The target, a VapC family toxin of a type II toxin-antitoxin system from Sphaerotilaceae: MNVLTLDASAAAAWLLPDEASDAADLLYQQVLGQQTRLQAPGLWSWEVGNLLRMAARRGRLSDADCTQAIAQLGRAQVQLEGPPDEARMQTTLTLARQAVLTYYDASYLEQALRTGTGLATKDSALRQAALRAGVPCIPL

The starting antibody Fv: VH: EVQLVESGGGLIQPGGSLRLSCAASGLTDVYHTNSWVRQAPGKGLEWVSVIIGEDRTNYADSVKGRFTISRDNSKNTLYLQMNSLRAEDTAVYYCARRSLLDDSWGQGTLVTVSS VL: DIQMTQSPSSLSASVGDRVTITCQASQDIDGALNWYQQKPGKAPKLLIYDATSLETGVPSRFSGSGSGTDFTFTISSLQPEDIATYYCQQFYTFEYTFGQGTRLEIK

Predicted structure:
């Protein structure tokens, strides 16, 4: 079973029609077929929720589209971690500083490193930091 | 800069066992990817094993079942347990460590497997 | 299992020459490729990561390009201290396989 850590930018390719790609569609099918399992920090759900809200405000999605997008997320069964303890927060801050990332982006890197997974992201700064640290990044 | 120092190499007969150690001068934890890479005399680099995250390990097919990588973070030390050694395992064994700030290699320890 | 094939296996070039080494992956690895330099009797040294990114402290005459399956390493103007063997390494999977190496000599 392949397990990947996933950020909100990777999910955007499933949720926003104007960001779709063949690589993102392939990943979604691998997840539905149980060839790949996805995980993320709990913050992922907040980031995706905000992504949908902003897309609706900008006219990229209707309210009905947002409802459907949430259903699509449910089918992917992304495994969310609970909130970090103090030690994990300290580590995440250190990674953010070292990699010149936001704390949120560093949370995805921290989980991938700690759990030994690859990373699914379209964020170039996060991708570069992951690759520098030896974390494989899948194409999207 | 983190320094890595390998030890435990030497001459051993086929079928024997050795344990290699790699001491790091700085912190070793689950956020560092640790590897063993070997180089037979006059040959290229061959990846041997990796330990990632808390307990995920992987091995080259040529050593799978015979070699075991492990890590003791309280001692900042990486190990390679080598069993059922063969002549083709003769090589310089490097430990390597990767993190955001660091791609460090030791200077290697020679393992010679011969009768 | 991802195999990495380097070409050429060896080459000789003069100081000031442009040197090109190629590496081909047996499957699409996106940009998950490193280039290492190993001088005789020394441990390998990372020069290029993520196919195109120059490691801190590495001279700008070194560069990398490519994605997918085909990758190129270039020394724009060869210097005497560049005598070494060069290796590509993939890290798309957790098997971290190396190419066979390219031995570079000065003539």
């Amino acid at each position: 079973m392949n397990v990947l850590t996933l950020d909100a930018s990777a999910a955007a390719a499933w949720l926003l029609p104007d960001e779709a790609s063949d690589a993102a569609d392939l990943l979604y099918q691998q997840v539905l077929g149980q060839q790949t399992r996805l995980q993320a920090p709990g913050l992922w759900s907040w980031e995706v929720g905000n992504l949908l809200r902003m897309a609706a405000r900008r006219g990229r999605l209707s309210d009905a589209d947002c409802t459907q997008a949430i259903a699509q997320l449910g089918r992917a069964q992304v495994q969310l971690e609970g909130p970090p303890d103090e030690a994990r927060m300290q580590t995440t801050l250190t990674l953010a500083r070292q990699a010149v990332l936001t704390y949120y982006d560093a949370s995805y890197l921290e989980q991938a490193l700690r759990t030994g997974t690859g990373l699914a992201t379209k964020d170039s700064a996060l991708r570069q930091a992951a690759l520098r640290a030896g974390v494989p990044c899948i194409p999207l | 800069e983190v320094q890595l120092v390998e030890s435990g190499g030497g001459l051993i007969q086929p079928g024997g066992s050795l344990r290699l150690s790699c001491a790091a001068s700085g912190l070793t934890d689950v956020y560092h990817t640790n590897s063993w890479v070997r180089q037979a005399p006059g040959k290229g680099l061959e990846w041997v094993s990796v330990i990632i995250g808390e307990d995920r390990t992987n091995y080259a097919d040529s050593v799978k079942g015979r070699f075991t990588i492990s890590r003791d973070n309280s001692k900042n030390t990486l190990y390679l347990q080598m069993n059922s050694l063969r002549a083709e395992d003769t090589a310089v064994y490097y430990c390597a460590r990767r993190s955001l700030l660091d791609d460090s290699w030791g200077q290697g320890t020679l393992v010679t497997v011969s009768s | 299992d991802i195999q990495m094939t380097q070409s050429p296996s060896s080459l000789s070039a003069s100081v000031g020459d442009r040197v090109t080494i190629t590496c081909q992956a047996s499957q699409d690895i996106d940009g998950a490729l490193n280039w290492y330099q190993q001088k005789p009797g020394k441990a390998p040294k990372l020069l290029i990561y993520d196919a195109t990114s120059l490691e801190t402290g590495v001279p700008s005459r070194f560069s990398g390009s490519g994605s997918g399956t085909d990758f190129t390493f270039t020394i724009s103007s060869l210097q005497p201290e560049d005598i070494a063997t060069y290796y590509c390494q993939q890290f798309y999977t957790f098997e971290y396989t190396f190419g066979q190496g390219t031995r570079l000599e000065i003539k």

The site joined two helical stretches of the target, T91 to T115 and R127 to A133, with loops around G116 and G134. The antibody's heavy chain (HC) mainly covered the first stretch, and its light chain (LC) lay along R127 to P139. Numbering is sequential in each chain, and residues without a chain label are the target's. All structures and binding effects are computed estimates that await experimental confirmation.

The first design, HC T33->I in CDR-H1, seemed to help predicted binding. Threonine had only grazed A133, whereas isoleucine packed against G134. Glycine leaves the backbone exposed, and the longer nonpolar side chain probably covered it better. This became the baseline.

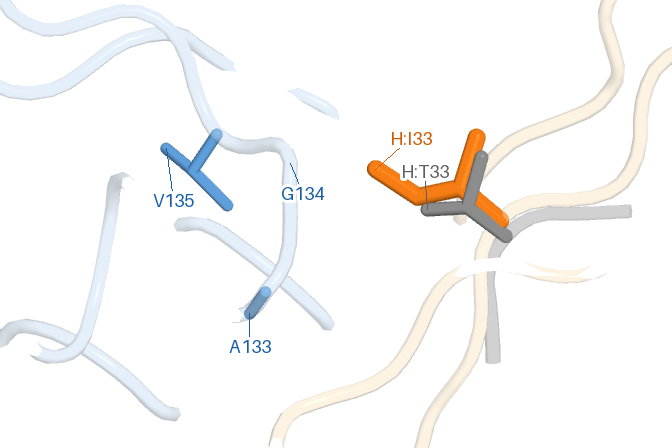
HC T33->I beside A133, G134 and V135, with the old side chain gray, the new one orange and target residues blue. Dashes in these pictures mark polar contacts in a single prediction; the description keeps to bonds found in a majority of the models.

HC N58->H with LC Y92->F left the antibody a stronger predicted binder. Neither residue at HC 58 touched the target consistently, and both rings at LC 92 rested on P139. Nearby, HC R56 gained contact with V3 and moved its backbone hydrogen bond from G116 to T115. The contacts did not single out either mutation, and both were kept.

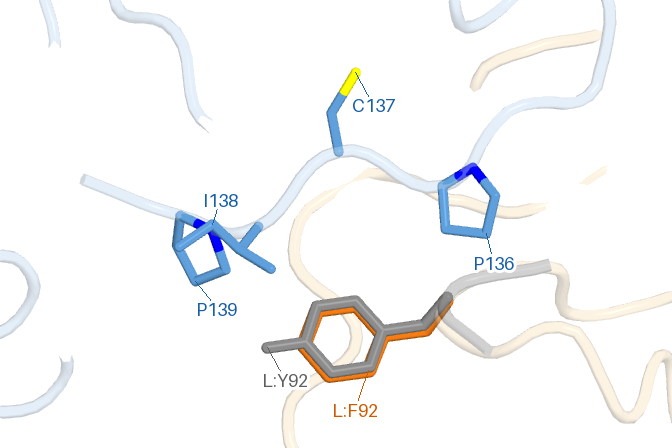
LC Y92->F beside P136 to P139.

The baseline was next altered by HC Y31->W, and its modelled grip loosened. Tyrosine had packed against T91, E110, L113 and R114 and hydrogen-bonded to E110. Tryptophan lost E110 altogether, perhaps because its bulkier ring fitted poorly, and the salt bridge from LC D50 to R127 also disappeared. Tyrosine stayed.

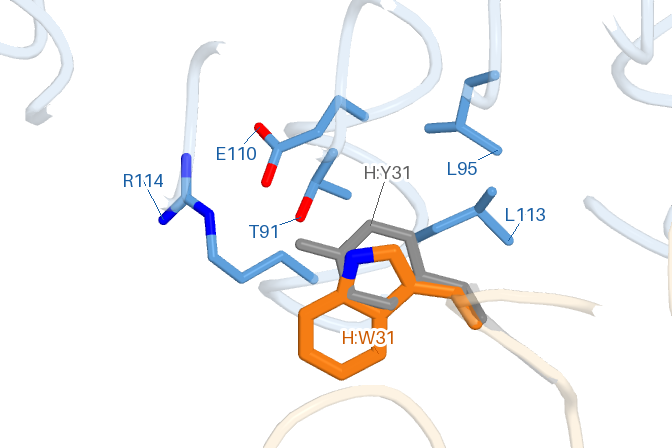
HC Y31->W among T91, L95, E110, L113 and R114.

HC D29->R appeared to hurt predicted binding badly and was discarded. Aspartate had merely brushed Q98. With the long, oppositely charged arginine, the antibody could not be placed with confidence, so the structural cause remained uncertain.

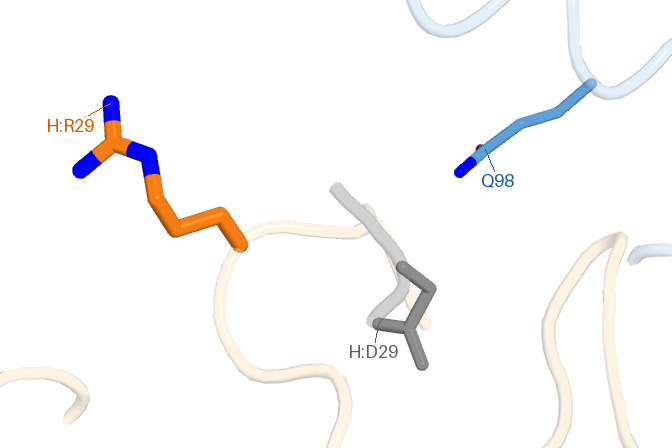
HC D29->R near Q98, with the variant laid onto the earlier pose.

The reversion LC F92->Y gave an about equally good binder in the model. Either ring lay against P139, although two polar contacts elsewhere were lost. The hydroxyl apparently mattered little, hinting that the earlier paired gain owed more to HC H58. Phenylalanine was retained.

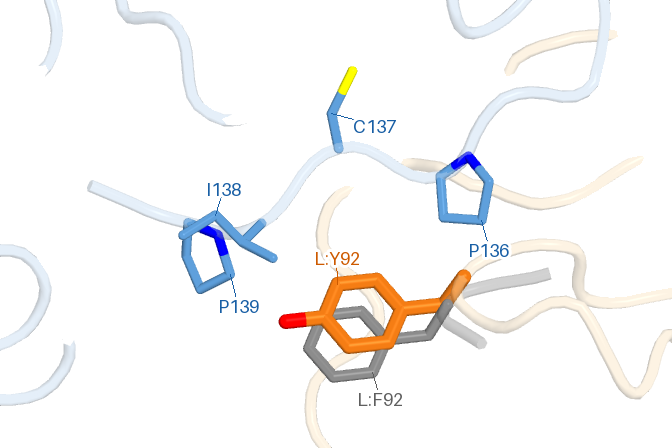
LC F92->Y beside P136 to P139.

HC N34->D and LC G31->T were introduced together, and the predicted grip tightened. HC 34 had no steady target contact before or after, while LC 31 exchanged a glancing touch on R127 for one on L131. HC L100 regained packing against Q98 and R132, as HC V30 lost T94 and L95. The benefit may have been indirect, through loop positioning, and could not be assigned to either mutation. Both entered the baseline.

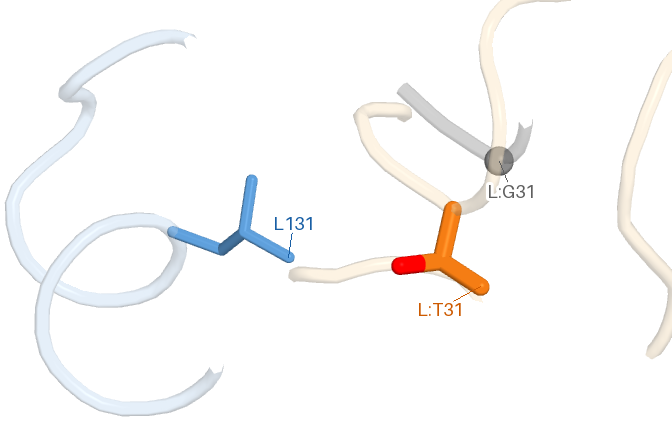
LC G31->T near L131.

HC I52->A, in CDR-H2, seemed to improve computed binding. Both side chains packed against G116, so the contacts offered no clear explanation. Possibly a methyl group sufficed against this glycine loop, and the branched isoleucine had crowded it. Alanine was carried forward.

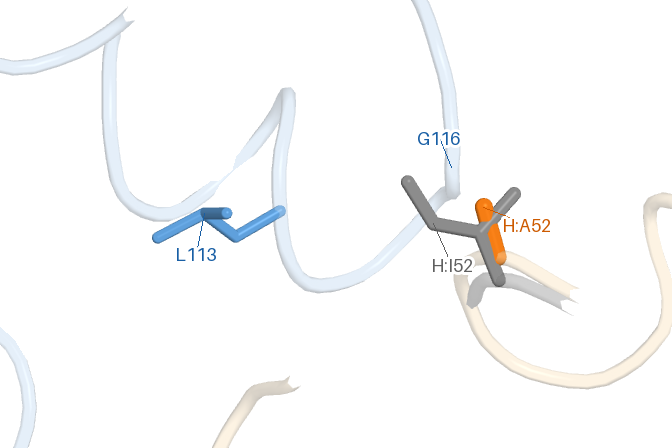
HC I52->A beside L113 and G116.

HC D29->A with LC E95->T left predicted affinity about the same. The faint touch on Q98 vanished, and LC 95 made no lasting target contact in either form. Both acids seemed dispensable, but the baseline was unchanged.

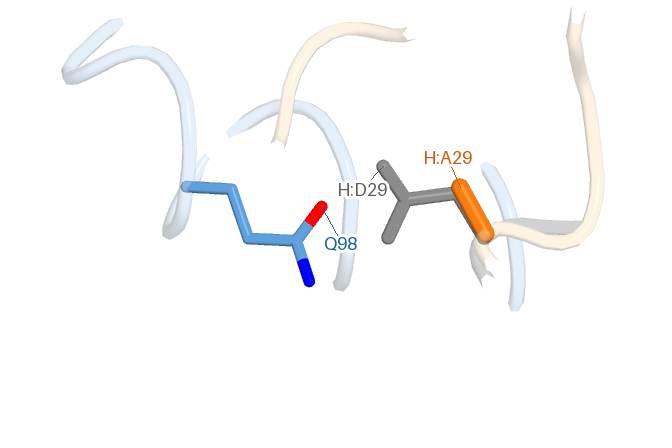
HC D29->A near Q98.

The antibody was then altered by LC Y96->R in CDR-L3, and its modelled grip stayed much as it was. Tyrosine by now only skimmed G134, whereas arginine hydrogen-bonded to its backbone. The cost of stripping water from a charged group may have offset the new bond. The mutation was not adopted.

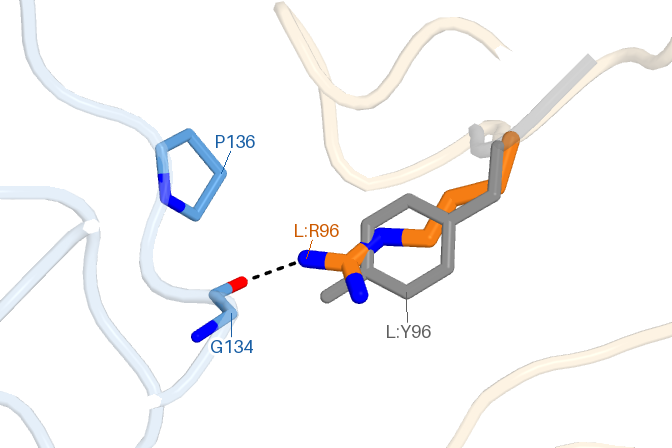
LC Y96->R beside G134 and P136.

HC R98->E with LC Y49->H appeared to damage predicted binding severely. In CDR-H3, arginine had hydrogen-bonded to the backbone of R132, which glutamate scarcely reached; a carboxylate cannot donate to a carbonyl. Histidine still packed on R132 as tyrosine had. The pose shifted, and HC Y31 lost T91 and E110. Loss of the arginine was a plausible cause, though not an isolated one, and both mutations were dropped.

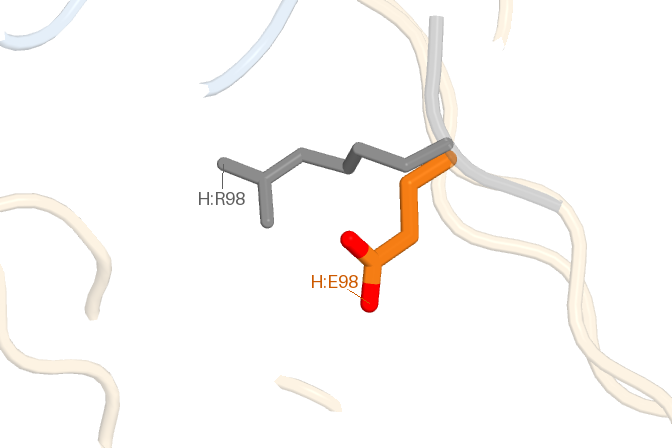
HC R98->E, with the old binder laid onto the new pose and no target residue close enough to draw.

HC R56->K with LC F94->A made a weaker predicted binder. Lysine preserved the bond to the T115 backbone and the packing on G116, but lost V3 and T117. Alanine surrendered all of phenylalanine's packing on G116, T117 and P136. Both mutations uncovered the same loop, so either could have contributed, and neither was kept.

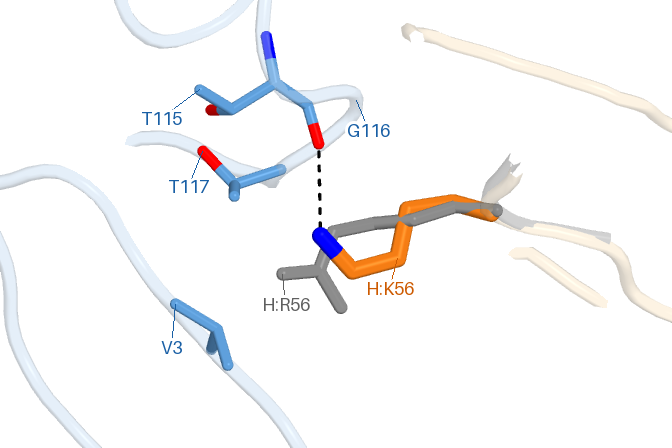
HC R56->K beside V3, T115, G116 and T117.

HC D29->A was then made alone, and the computed grip was essentially unchanged. The light contact with Q98 again disappeared, while HC V30 picked up T91. The earlier failure at this position therefore probably reflected arginine's size or charge rather than a need for aspartate. The baseline stood.

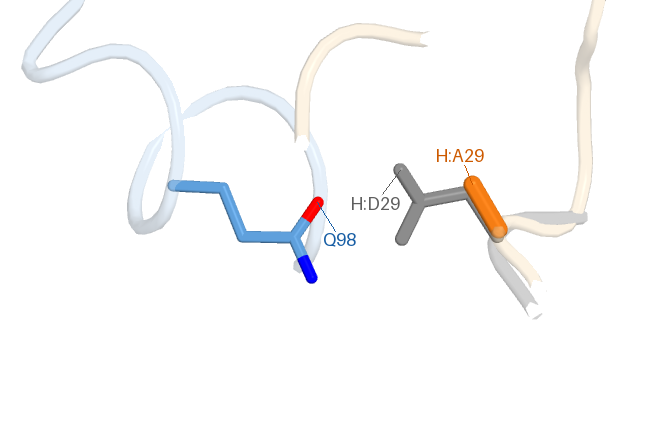
The single mutation HC D29->A near Q98.

HC R56->N with HC R98->H seemed to hurt predicted binding. Asparagine bonded to the backbone of G116 instead of T115 and gave up arginine's packing. Histidine lost the bond to R132 and only grazed A133, and HC L100 also lost its backbone bond to R132. The shorter side chains presumably lacked the reach, though their separate effects were unresolved. Both arginines stayed.

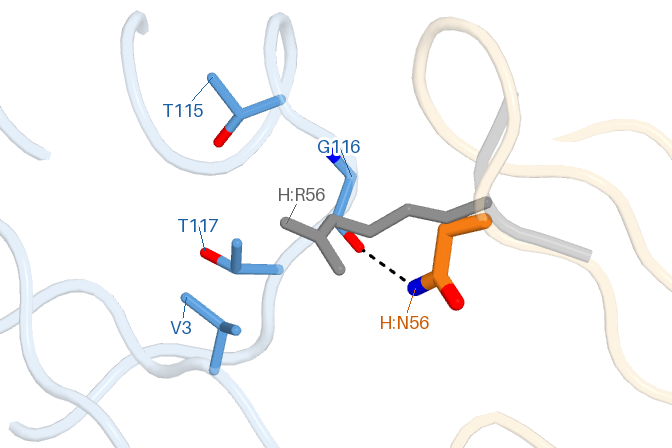
HC R56->N beside V3, T115, G116 and T117.

HC I33->Y with HC S99->W left a far weaker binder in the model. Tyrosine added L113 to the packing on G134 and V135, and tryptophan lay against L95, where serine had just brushed R132 and A133. Added contact did not explain the loss; two large rings may have overfilled the interface. The pair was rejected.

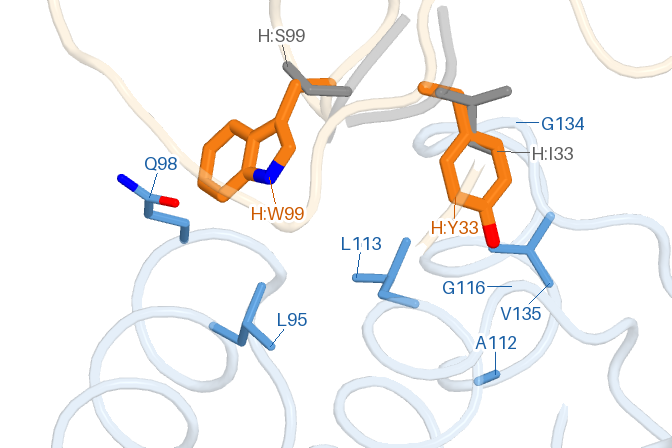
HC I33->Y and HC S99->W among L95, Q98, L113, G116, G134 and V135.

The baseline was altered by HC Y31->L, and its predicted grip held about steady. Leucine packed against the same four residues as tyrosine, without hydrogen-bonding to E110. Set beside the tryptophan result, this suggested that fit mattered more here than the bond. Tyrosine was retained.

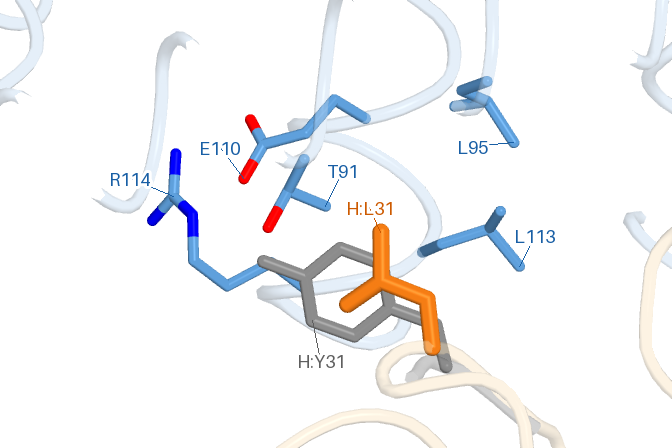
HC Y31->L among T91, L95, E110, L113 and R114.

The best design carried HC T33->I, N34->D, I52->A and N58->H with LC G31->T and Y92->F. It was predicted to bind far better than the start, through a confidently modelled interface.

Its sequence was: VH: EVQLVESGGGLIQPGGSLRLSCAASGLTDVYHIDSWVRQAPGKGLEWVSVIAGEDRTHYADSVKGRFTISRDNSKNTLYLQMNSLRAEDTAVYYCARRSLLDDSWGQGTLVTVSS VL: DIQMTQSPSSLSASVGDRVTITCQASQDIDTALNWYQQKPGKAPKLLIYDATSLETGVPSRFSGSGSGTDFTFTISSLQPEDIATYYCQQFFTFEYTFGQGTRLEIK

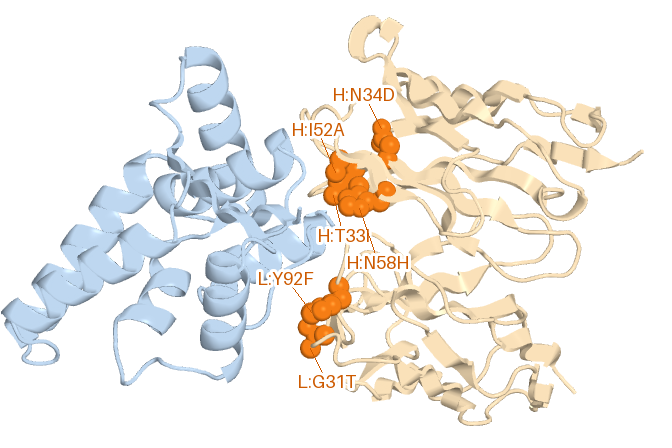
The final complex, with the target pale blue, the binder pale orange and the mutated side chains as orange spheres.

The predictions favored side chains sized to the surface they covered: tyrosine or leucine at HC 31 against T91, E110, L113 and R114, isoleucine at HC 33 over G134 and V135, and alanine at HC 52 against G116. Either aromatic tried at LC 92 suited P139. Arginines at HC 56 and 98, bonding to target backbone, and LC F94 on P136 looked worth preserving, although they were only changed in pairs. HC L100 and L101, LC F91, and the LC D30 salt bridge to R127 also carried the modelled interface but were never varied. The predictions disfavored tryptophan at HC 31, arginine at HC 29, large rings at HC 33 and 99 together, and the combination of HC E98 with LC H49.